# Minibinder mutations against a four helix bundle protein

The target is a four helix bundle protein from Pseudomonadota.

Target sequence: MARYDHLPIWKDAVSLAALLEEAVRRFPRYHKYALGADLRRQAYAVCRGVVVANGEREGRARAVERLAVTVEGLKLLVQMGKEVKAFASFKEFERAAELAVALSKQSGGWRRSLTGDEADASPRRRPEGTPRGAVP

Starting binder sequence: MIEYIKNFSEEDVKEVVERDTEIMIYDLKEDFGIEATEEDIKEFKEYATKYYKLLIKKLKENQ

Folding the sequences together gives this model.
């Protein structure tokens, strides 16, 4: 089942994971091992969460909820990286943060599409953050 | 996922810090040819302990 590889949320998840692998290689000394390890593990967990959520049928809403929580954890770790000055440059932090925010919007929109929040929000426009092509 | 970390006890923090220390020692030796000194190990354990305590605090604040 490789249809998830065309989803915008998948592409953003992989892009962030790849960016963080490179950024952690440039982390100062101790940050590589505690924070850096957590960053890499959480980024992988997001990628896996997209695969699981895309492949679920009856359990999809719960899988997407877990994905959204996992994404929020990754956002937190990226922010901690800035706070402890682990990123080699502000630009690397900024790019990681932009991707983490994009994932947050996409996972949140996906979650809302499965819980009926869009119906409760009528007559307003479809919320931003629902990934294009994501299975409801 | 890091969400389970918010419920770590002090002993859980000590265990994960010991694991991370072993990984650091191995990585320094195998990838960089550097033997971690007793001072390096002490400094890392202090850093990692502070990191996990901060992470736990941040995780609880987001709940």
């Amino acid at each position: 089942m490789a249809r998830y590889d065309h989803l915008p949320i998948w592409k953003d998840a992989v892009s962030l994971a790849a960016l963080l692998e490179e950024a952690v290689r440039r982390f100062p000394r101790y940050h590589k091992y505690a924070l850096g390890a957590d960053l890499r593990r959480q980024a992988y967990a997001v990628c896996r969460g997209v695969v699981v959520a895309n492949g679920e049928r009856e359990g999809r809403a719960r899988a997407v909820e877990r994905l959204a929580v996992t994404v929020e954890g990754l956002k937190l770790l990226v922010q901690m990286g800035k706070e402890v000055k682990a990123f080699a440059s502000f630009k690397e932090f900024e790019r990681a943060a932009e991707l983490a925010v994009a994932l947050s919007k996409q996972s949140g929109g996906w979650r809302r599409s499965l819980t009926g929040d869009e119906a409760d929000a009528s007559p307003r426009r479809r919320p931003e953050g629902t990934p294009r092509g994501a299975v409801p | 996922m890091i969400e389970y970390i918010k419920n770590f006890s002090e002993e859980d923090v000590k265990e994960v810090v010991e694991r991370d220390t072993e990984i650091m020692i191995y990585d320094l030796k195998e990838d960089f040819g550097i033997e971690a000194t007793e001072e390096d190990i002490k400094e890392f354990k202090e850093y990692a302990t502070k990191y996990y305590k901060l992470l736990i605090k941040k995780l609880k604040e987001n709940q």

All structures and binding effects here are computed, not measured.

## Around target Tyr30, Tyr33 and Asp38

Should Glu43Met, Tyr51Val and Leu55Lys be adopted in the starting binder, the target is predicted to be held far more weakly. The mutant has no reliable placement, so explanations are inferences from the old helix 3 contacts. Methionine cannot replace Glu43's hydrogen bond to target Tyr30, valine cannot make Tyr51's to target Asp38, and lysine brings charge to where Leu55 touches target Met80. The starting binder remains the working design.

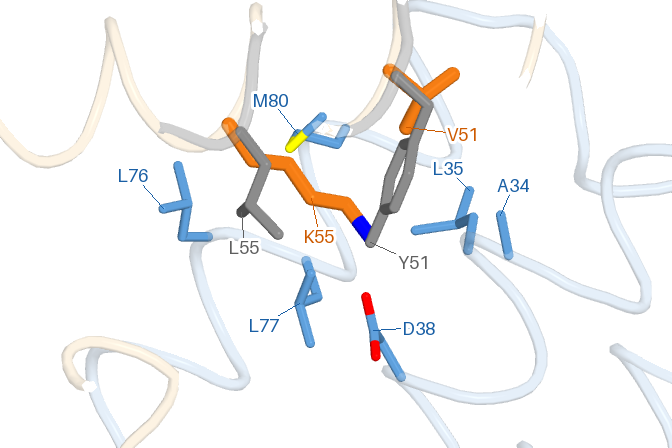
Tyr51Val and Leu55Lys near target Asp38 and Met80, with old side chains gray, new ones orange and target residues blue. Dashes in these pictures mark polar contacts in a single prediction; the discussion ignores those that don't recur across predictions.

Combining Asp27Asn, Asp40Glu and Tyr47Lys is likely very detrimental to binding relative to the working design. Binder Asp27 hydrogen-bonds to target Tyr33, Asp40 pairs with target Arg29, and Tyr47 lies against target Tyr30 and His31. Losing that ring is the most drastic change chemically, but the rejected mutant's position is too uncertain to assign blame.

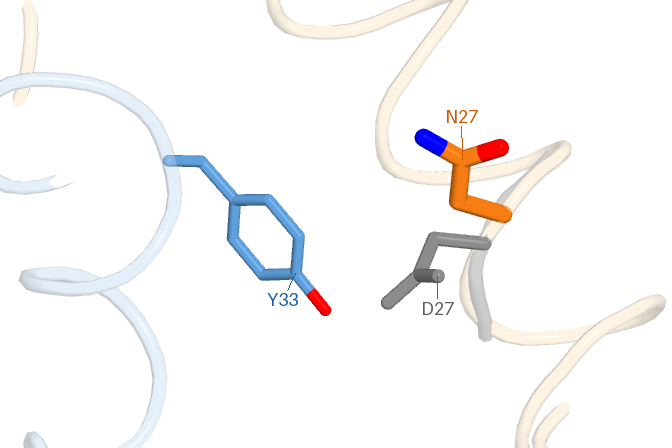
Asp27Asn beside target Tyr33.

The mutant carrying Asp27Phe, Tyr52Lys and Leu54Phe should bind far less avidly than the working design. Phenylalanine cannot keep Asp27's hydrogen bond to target Tyr33, and at position 54 it may crowd target Met80. Binder Tyr52 only grazes target Ala34 and Asp38. No dependable complex emerges, and none of the mutations is kept.

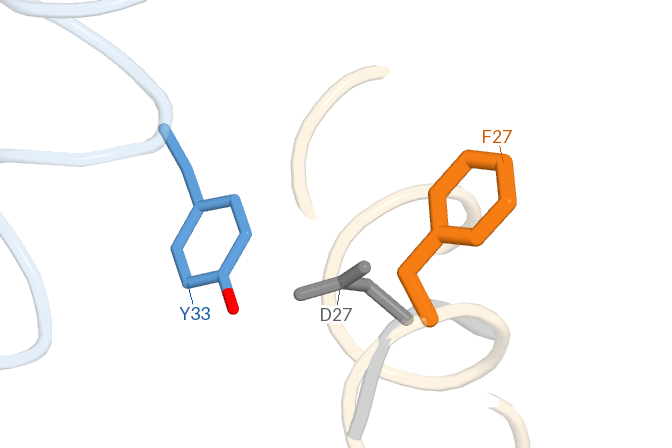
Asp27Phe next to target Tyr33.

When Ile2Pro, Asp20Ala and Phe44Asp are applied, contact with the target should weaken sharply. Proline may disturb Ile2's backbone hydrogen bond to target Gln42, while aspartate puts a charge where Phe44 nestles against target Tyr30 and Tyr33. Binder Asp20 has little contact to lose. The new contacts are unresolved, and the working design stands.

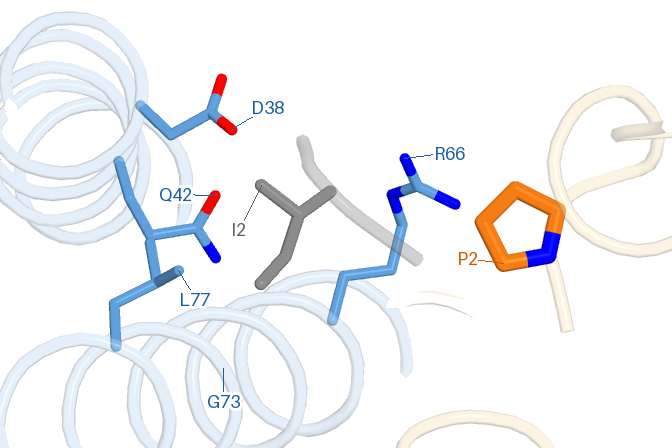
Ile2Pro among target Gln42, Gly73 and Leu77.

## Around target Arg41 and Glu83

In this model, Ile23Phe, Asp40Glu and Lys58Arg appear to leave the binder better at binding the target. Ile23 in helix 2 has no lasting contact, whereas Phe23 reaches target Tyr33 and Ala37, plausibly burying more nonpolar surface. Glu40 and Arg58 preserve the salt bridges to target Arg29 and Glu83. Elsewhere, binder Asp20 gains a salt bridge to target Arg41, and Tyr52 a hydrogen bond to target Asp38, which Ile2 stops touching. All three mutations enter the working design, their contributions inseparable.

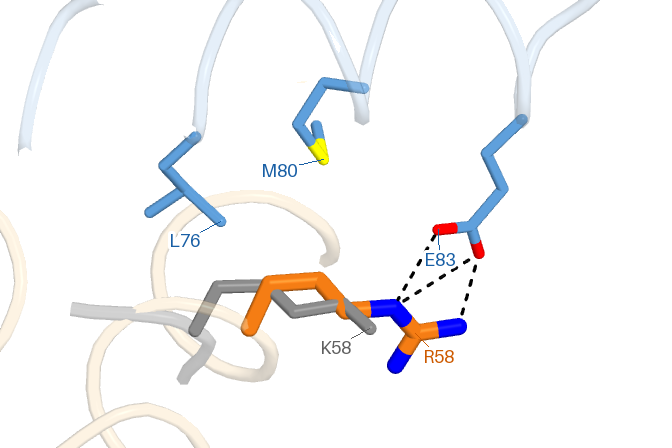
Lys58Arg with target Leu76, Met80 and Glu83.

For the mutant with Ser9Thr, Asp20Ile and Asp27Asn, the predicted verdict is a severely impaired binder. Loop residue Ser9 has no regular partner, but isoleucine cannot keep Asp20's salt bridge to target Arg41, and asparagine may alter the hydrogen bond to target Tyr33. The mutant cannot be placed with confidence and is dropped.

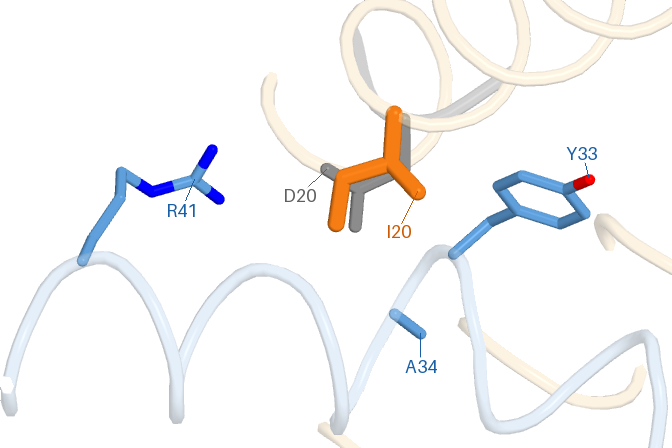
Asp20Ile near target Tyr33, Ala34 and Arg41.

Should Tyr47Gln, Leu54Ile and Arg58Phe be adopted, the expected hold on the target is much weaker. Helix 3 gives up its ring against target Tyr30 and His31 and its charge opposite target Glu83, while changing shape beside target Met80. Any of these could matter, as the bound geometry is unclear. The working design is unchanged.

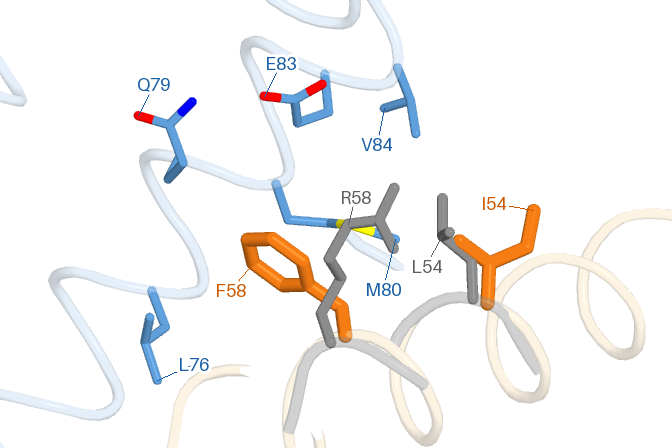
Arg58Phe and Leu54Ile facing target Leu76, Met80 and Glu83.

Together, Asp20Phe, Phe23Leu and Arg58Ser are likely to harm binding greatly. They remove the charges that pair with target Arg41 and Glu83, along with the ring resting on target Tyr33 and Ala37. No trustworthy arrangement shows anything replacing these contacts, and the mutant is set aside.

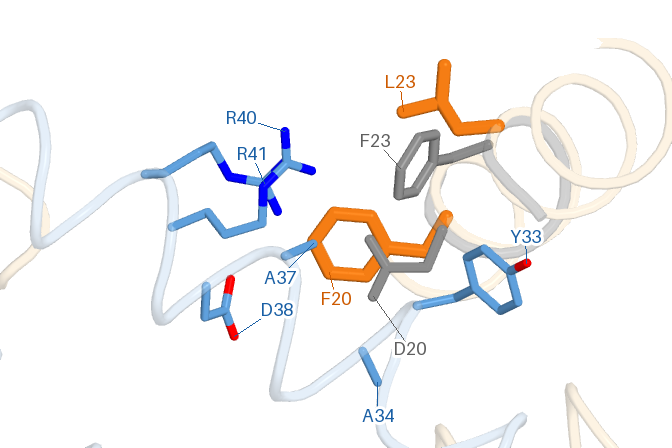
Asp20Phe and Phe23Leu beside target Tyr33, Ala37 and Arg41.

The mutant with Lys14Glu, Phe23Asp and Arg58Leu should bind much less avidly than the working design. Asp23 merely brushes target Tyr33, where the ring made fuller contact. Leu58 touches target Met80 but cannot pair with target Glu83, and binder position 14 has no stable contact either way. The leucine's packing apparently cannot offset the losses, and nothing carries forward.

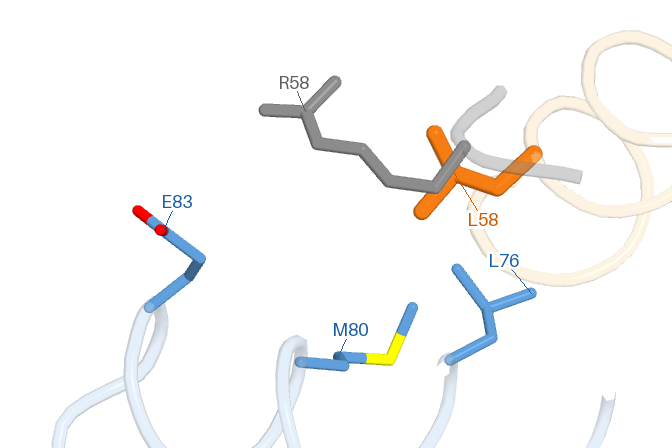
Arg58Leu alongside target Leu76, Met80 and Glu83.

## Helices 1 and 2 and their neighbors

When Ile2Arg, Asp20Phe and Tyr52Arg are applied, modelled binding weakens greatly. Arginine probably suits Ile2's nonpolar site at target Gly73 and Leu77 poorly. The side chains bonding to target Arg41 and Asp38 are replaced too. With no credible fit, the mutant is discarded.

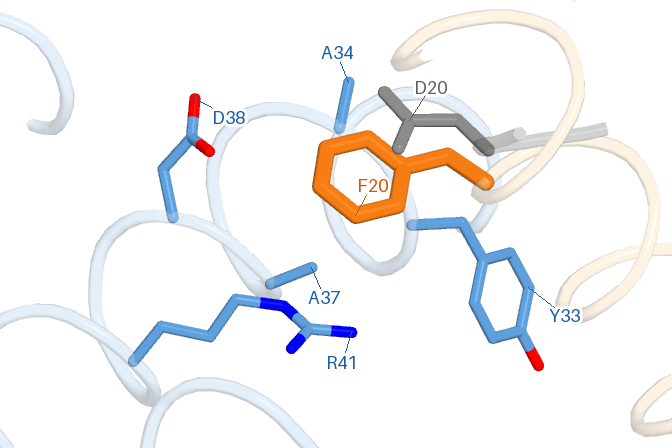
Asp20Phe near target Ala37, Asp38 and Arg41.

In this model, Ile2Leu, Phe23Asp and Arg58Phe appear to leave the binder far worse at binding. Although its position is uncertain, this mutant again lacks both the ring against target Tyr33 and the charge opposite target Glu83. Those losses could suffice, so little is learned about leucine at position 2. The working design stays.

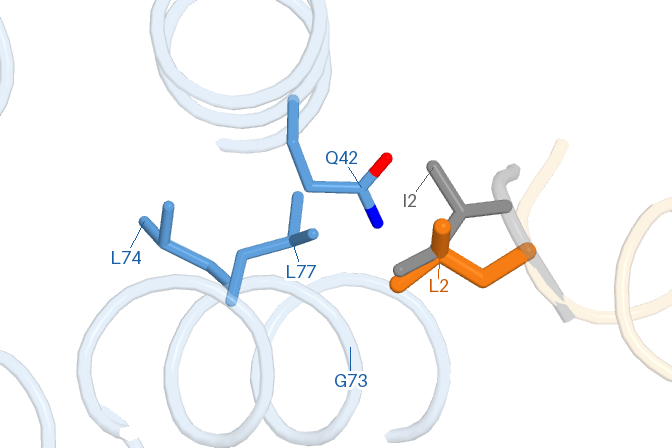
Ile2Leu amid target Gln42, Gly73 and Leu77.

For Ile2Leu, Arg19Tyr and Phe44Tyr, the computed verdict is a greatly impaired binder, which is not retained. Removing binder Arg19 should ease repulsion from target Arg41, and the other mutations are conservative, so the old contacts offer no clear explanation and the new ones are unknown. Possibly the sites of binder Ile2 or Phe44 tolerate little change in shape or polarity.

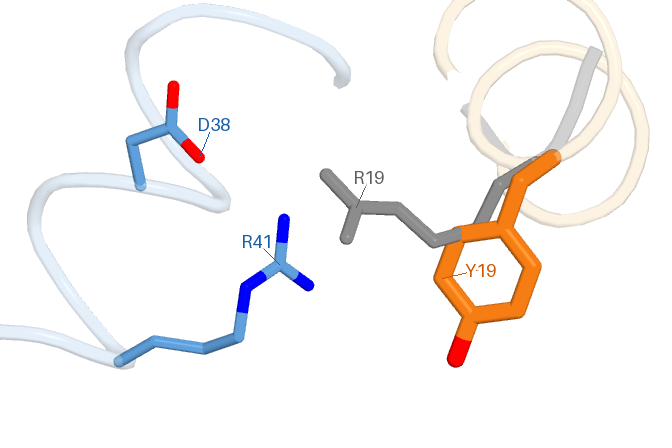
Arg19Tyr with target Asp38 and Arg41.

Should Glu3Phe, Phe32Tyr and Leu59Val be adopted, the target is predicted to be held more tightly. Phe3 extends contact from target Val69 to Glu72 and Gly73. While Phe32 only skims target Tyr33, Tyr32 hydrogen-bonds to target Lys32, presumably through its added hydroxyl. Val59 stays against target Leu76, joined by binder Asn62. Binder Asp20 and Met24 gain packing with target Tyr33 and Tyr30 respectively, while Tyr51 loses its packing with target Asp38. This becomes the working design.

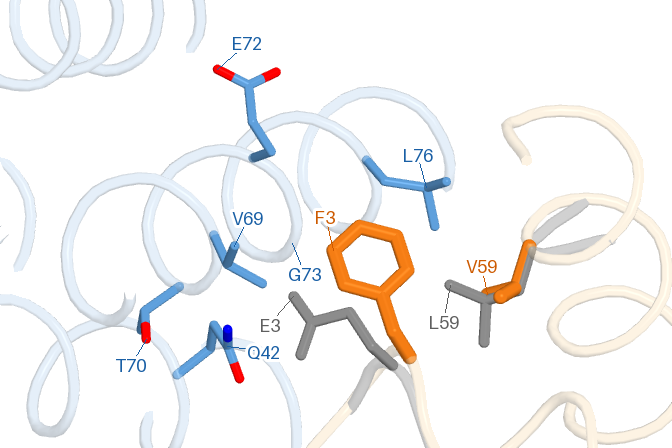
Glu3Phe and Leu59Val near target Val69, Glu72, Gly73 and Leu76.

Relative to that design, Phe3Glu, Asp20Arg and Val59Leu are likely beneficial for binding. Two are reversions: Glu3 retreats to target Val69 alone, and Leu59 still meets target Leu76, though Asn62 no longer does. Whereas Asp20 leans on target Tyr33, Arg20 lies along target Ala37 and forms a salt bridge with target Asp38, which may outweigh having target Arg41 nearby.

Binder Asp27 also gains a salt bridge to target Lys32, Tyr52 settles against target Asp38, and Arg19 is no longer close to target Arg41. All three mutations join the working design, with none tested alone.

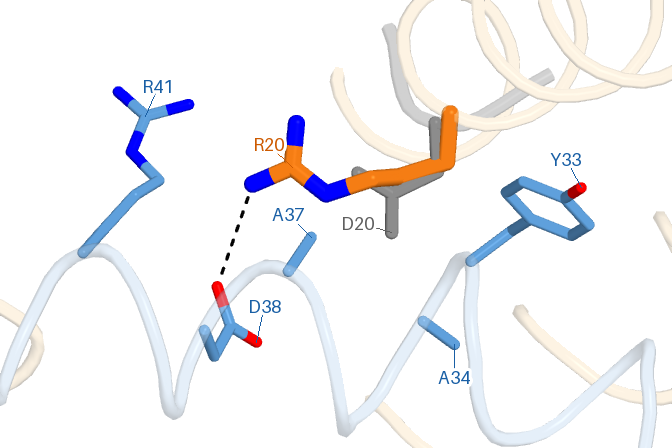
Asp20Arg beside target Ala37, Asp38 and Arg41.

## Target Tyr30 and the binder's N terminus

The mutant bearing Phe23Glu, Tyr47Phe and Leu54Ala should bind far less avidly than the working design. It puts charge in place of a ring against target Tyr33, removes the hydroxyl that probably bonds to target His31, and shortens a side chain covering target Met80. No convincing complex distinguishes these effects, and the mutant is rejected.

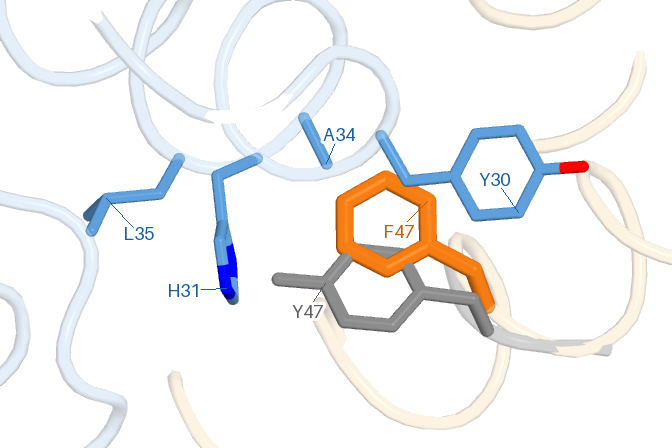
Tyr47Phe with target Tyr30, His31 and Ala34.

When Met1Glu, Tyr4Arg and Glu43Lys are applied, contact with the target is expected to weaken drastically. Glutamate seems a poor substitute for Met1 against target Ala45, and lysine cannot accept a hydrogen bond from target Tyr30 as Glu43 can. Binder Tyr4 has no consistent partner. The mutant's placement is doubtful, and the working design is kept.

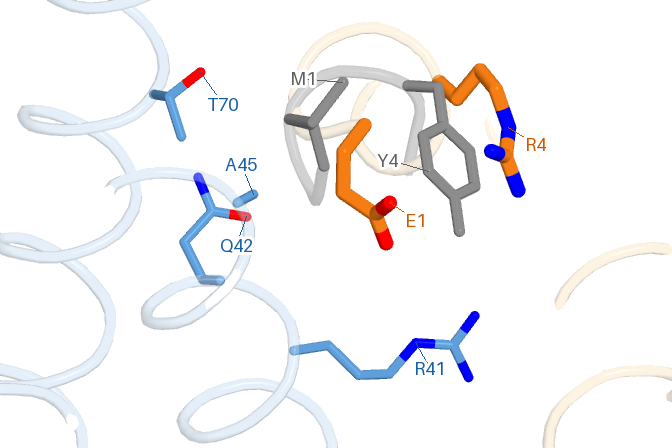
Met1Glu and Tyr4Arg near target Arg41, Gln42 and Ala45.

## The whole interface

The best design carries Asp20Arg, Ile23Phe, Phe32Tyr, Asp40Glu and Lys58Arg, and is predicted to bind far better than the start, with a confidently modelled interface.

Final binder sequence: MIEYIKNFSEEDVKEVVERRTEFMIYDLKEDYGIEATEEEIKEFKEYATKYYKLLIKRLKENQ

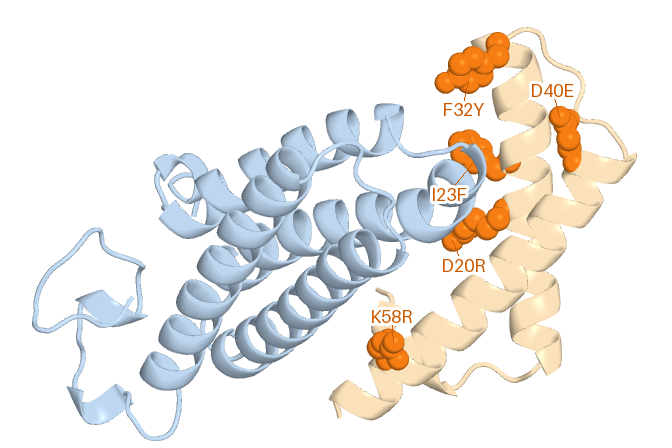
The final complex, with the target pale blue, the binder pale orange and side chains differing from the start as orange spheres.

The predictions favor an aromatic center, with binder Phe23, Phe44 and Tyr47, supported by Met24 and Leu28, covering the patch around target Tyr30 and Tyr33. They also favor aliphatic side chains at binder positions 2, 54, 55 and 59 against target Leu76, Leu77 and Met80. Tyrosines at 32, 47, 51 and 52 supply hydrogen bonds to target Lys32, His31 and Asp38.

Around this packing, the favored binder has acids at 27, 40 and 43, facing target Lys32, Arg29 and Tyr30 respectively, and arginines at 20 and 58, facing target Asp38 and Glu83. Positions 3 and 59 appear more tolerant.

Because mutations always come in groups, advice on any one position is tentative. The predictions argue against charges at binder positions 2, 23, 44, 47 and 55, nonpolar residues at 20, and losing either the acids at 27 and 43 or the positive charge at 58.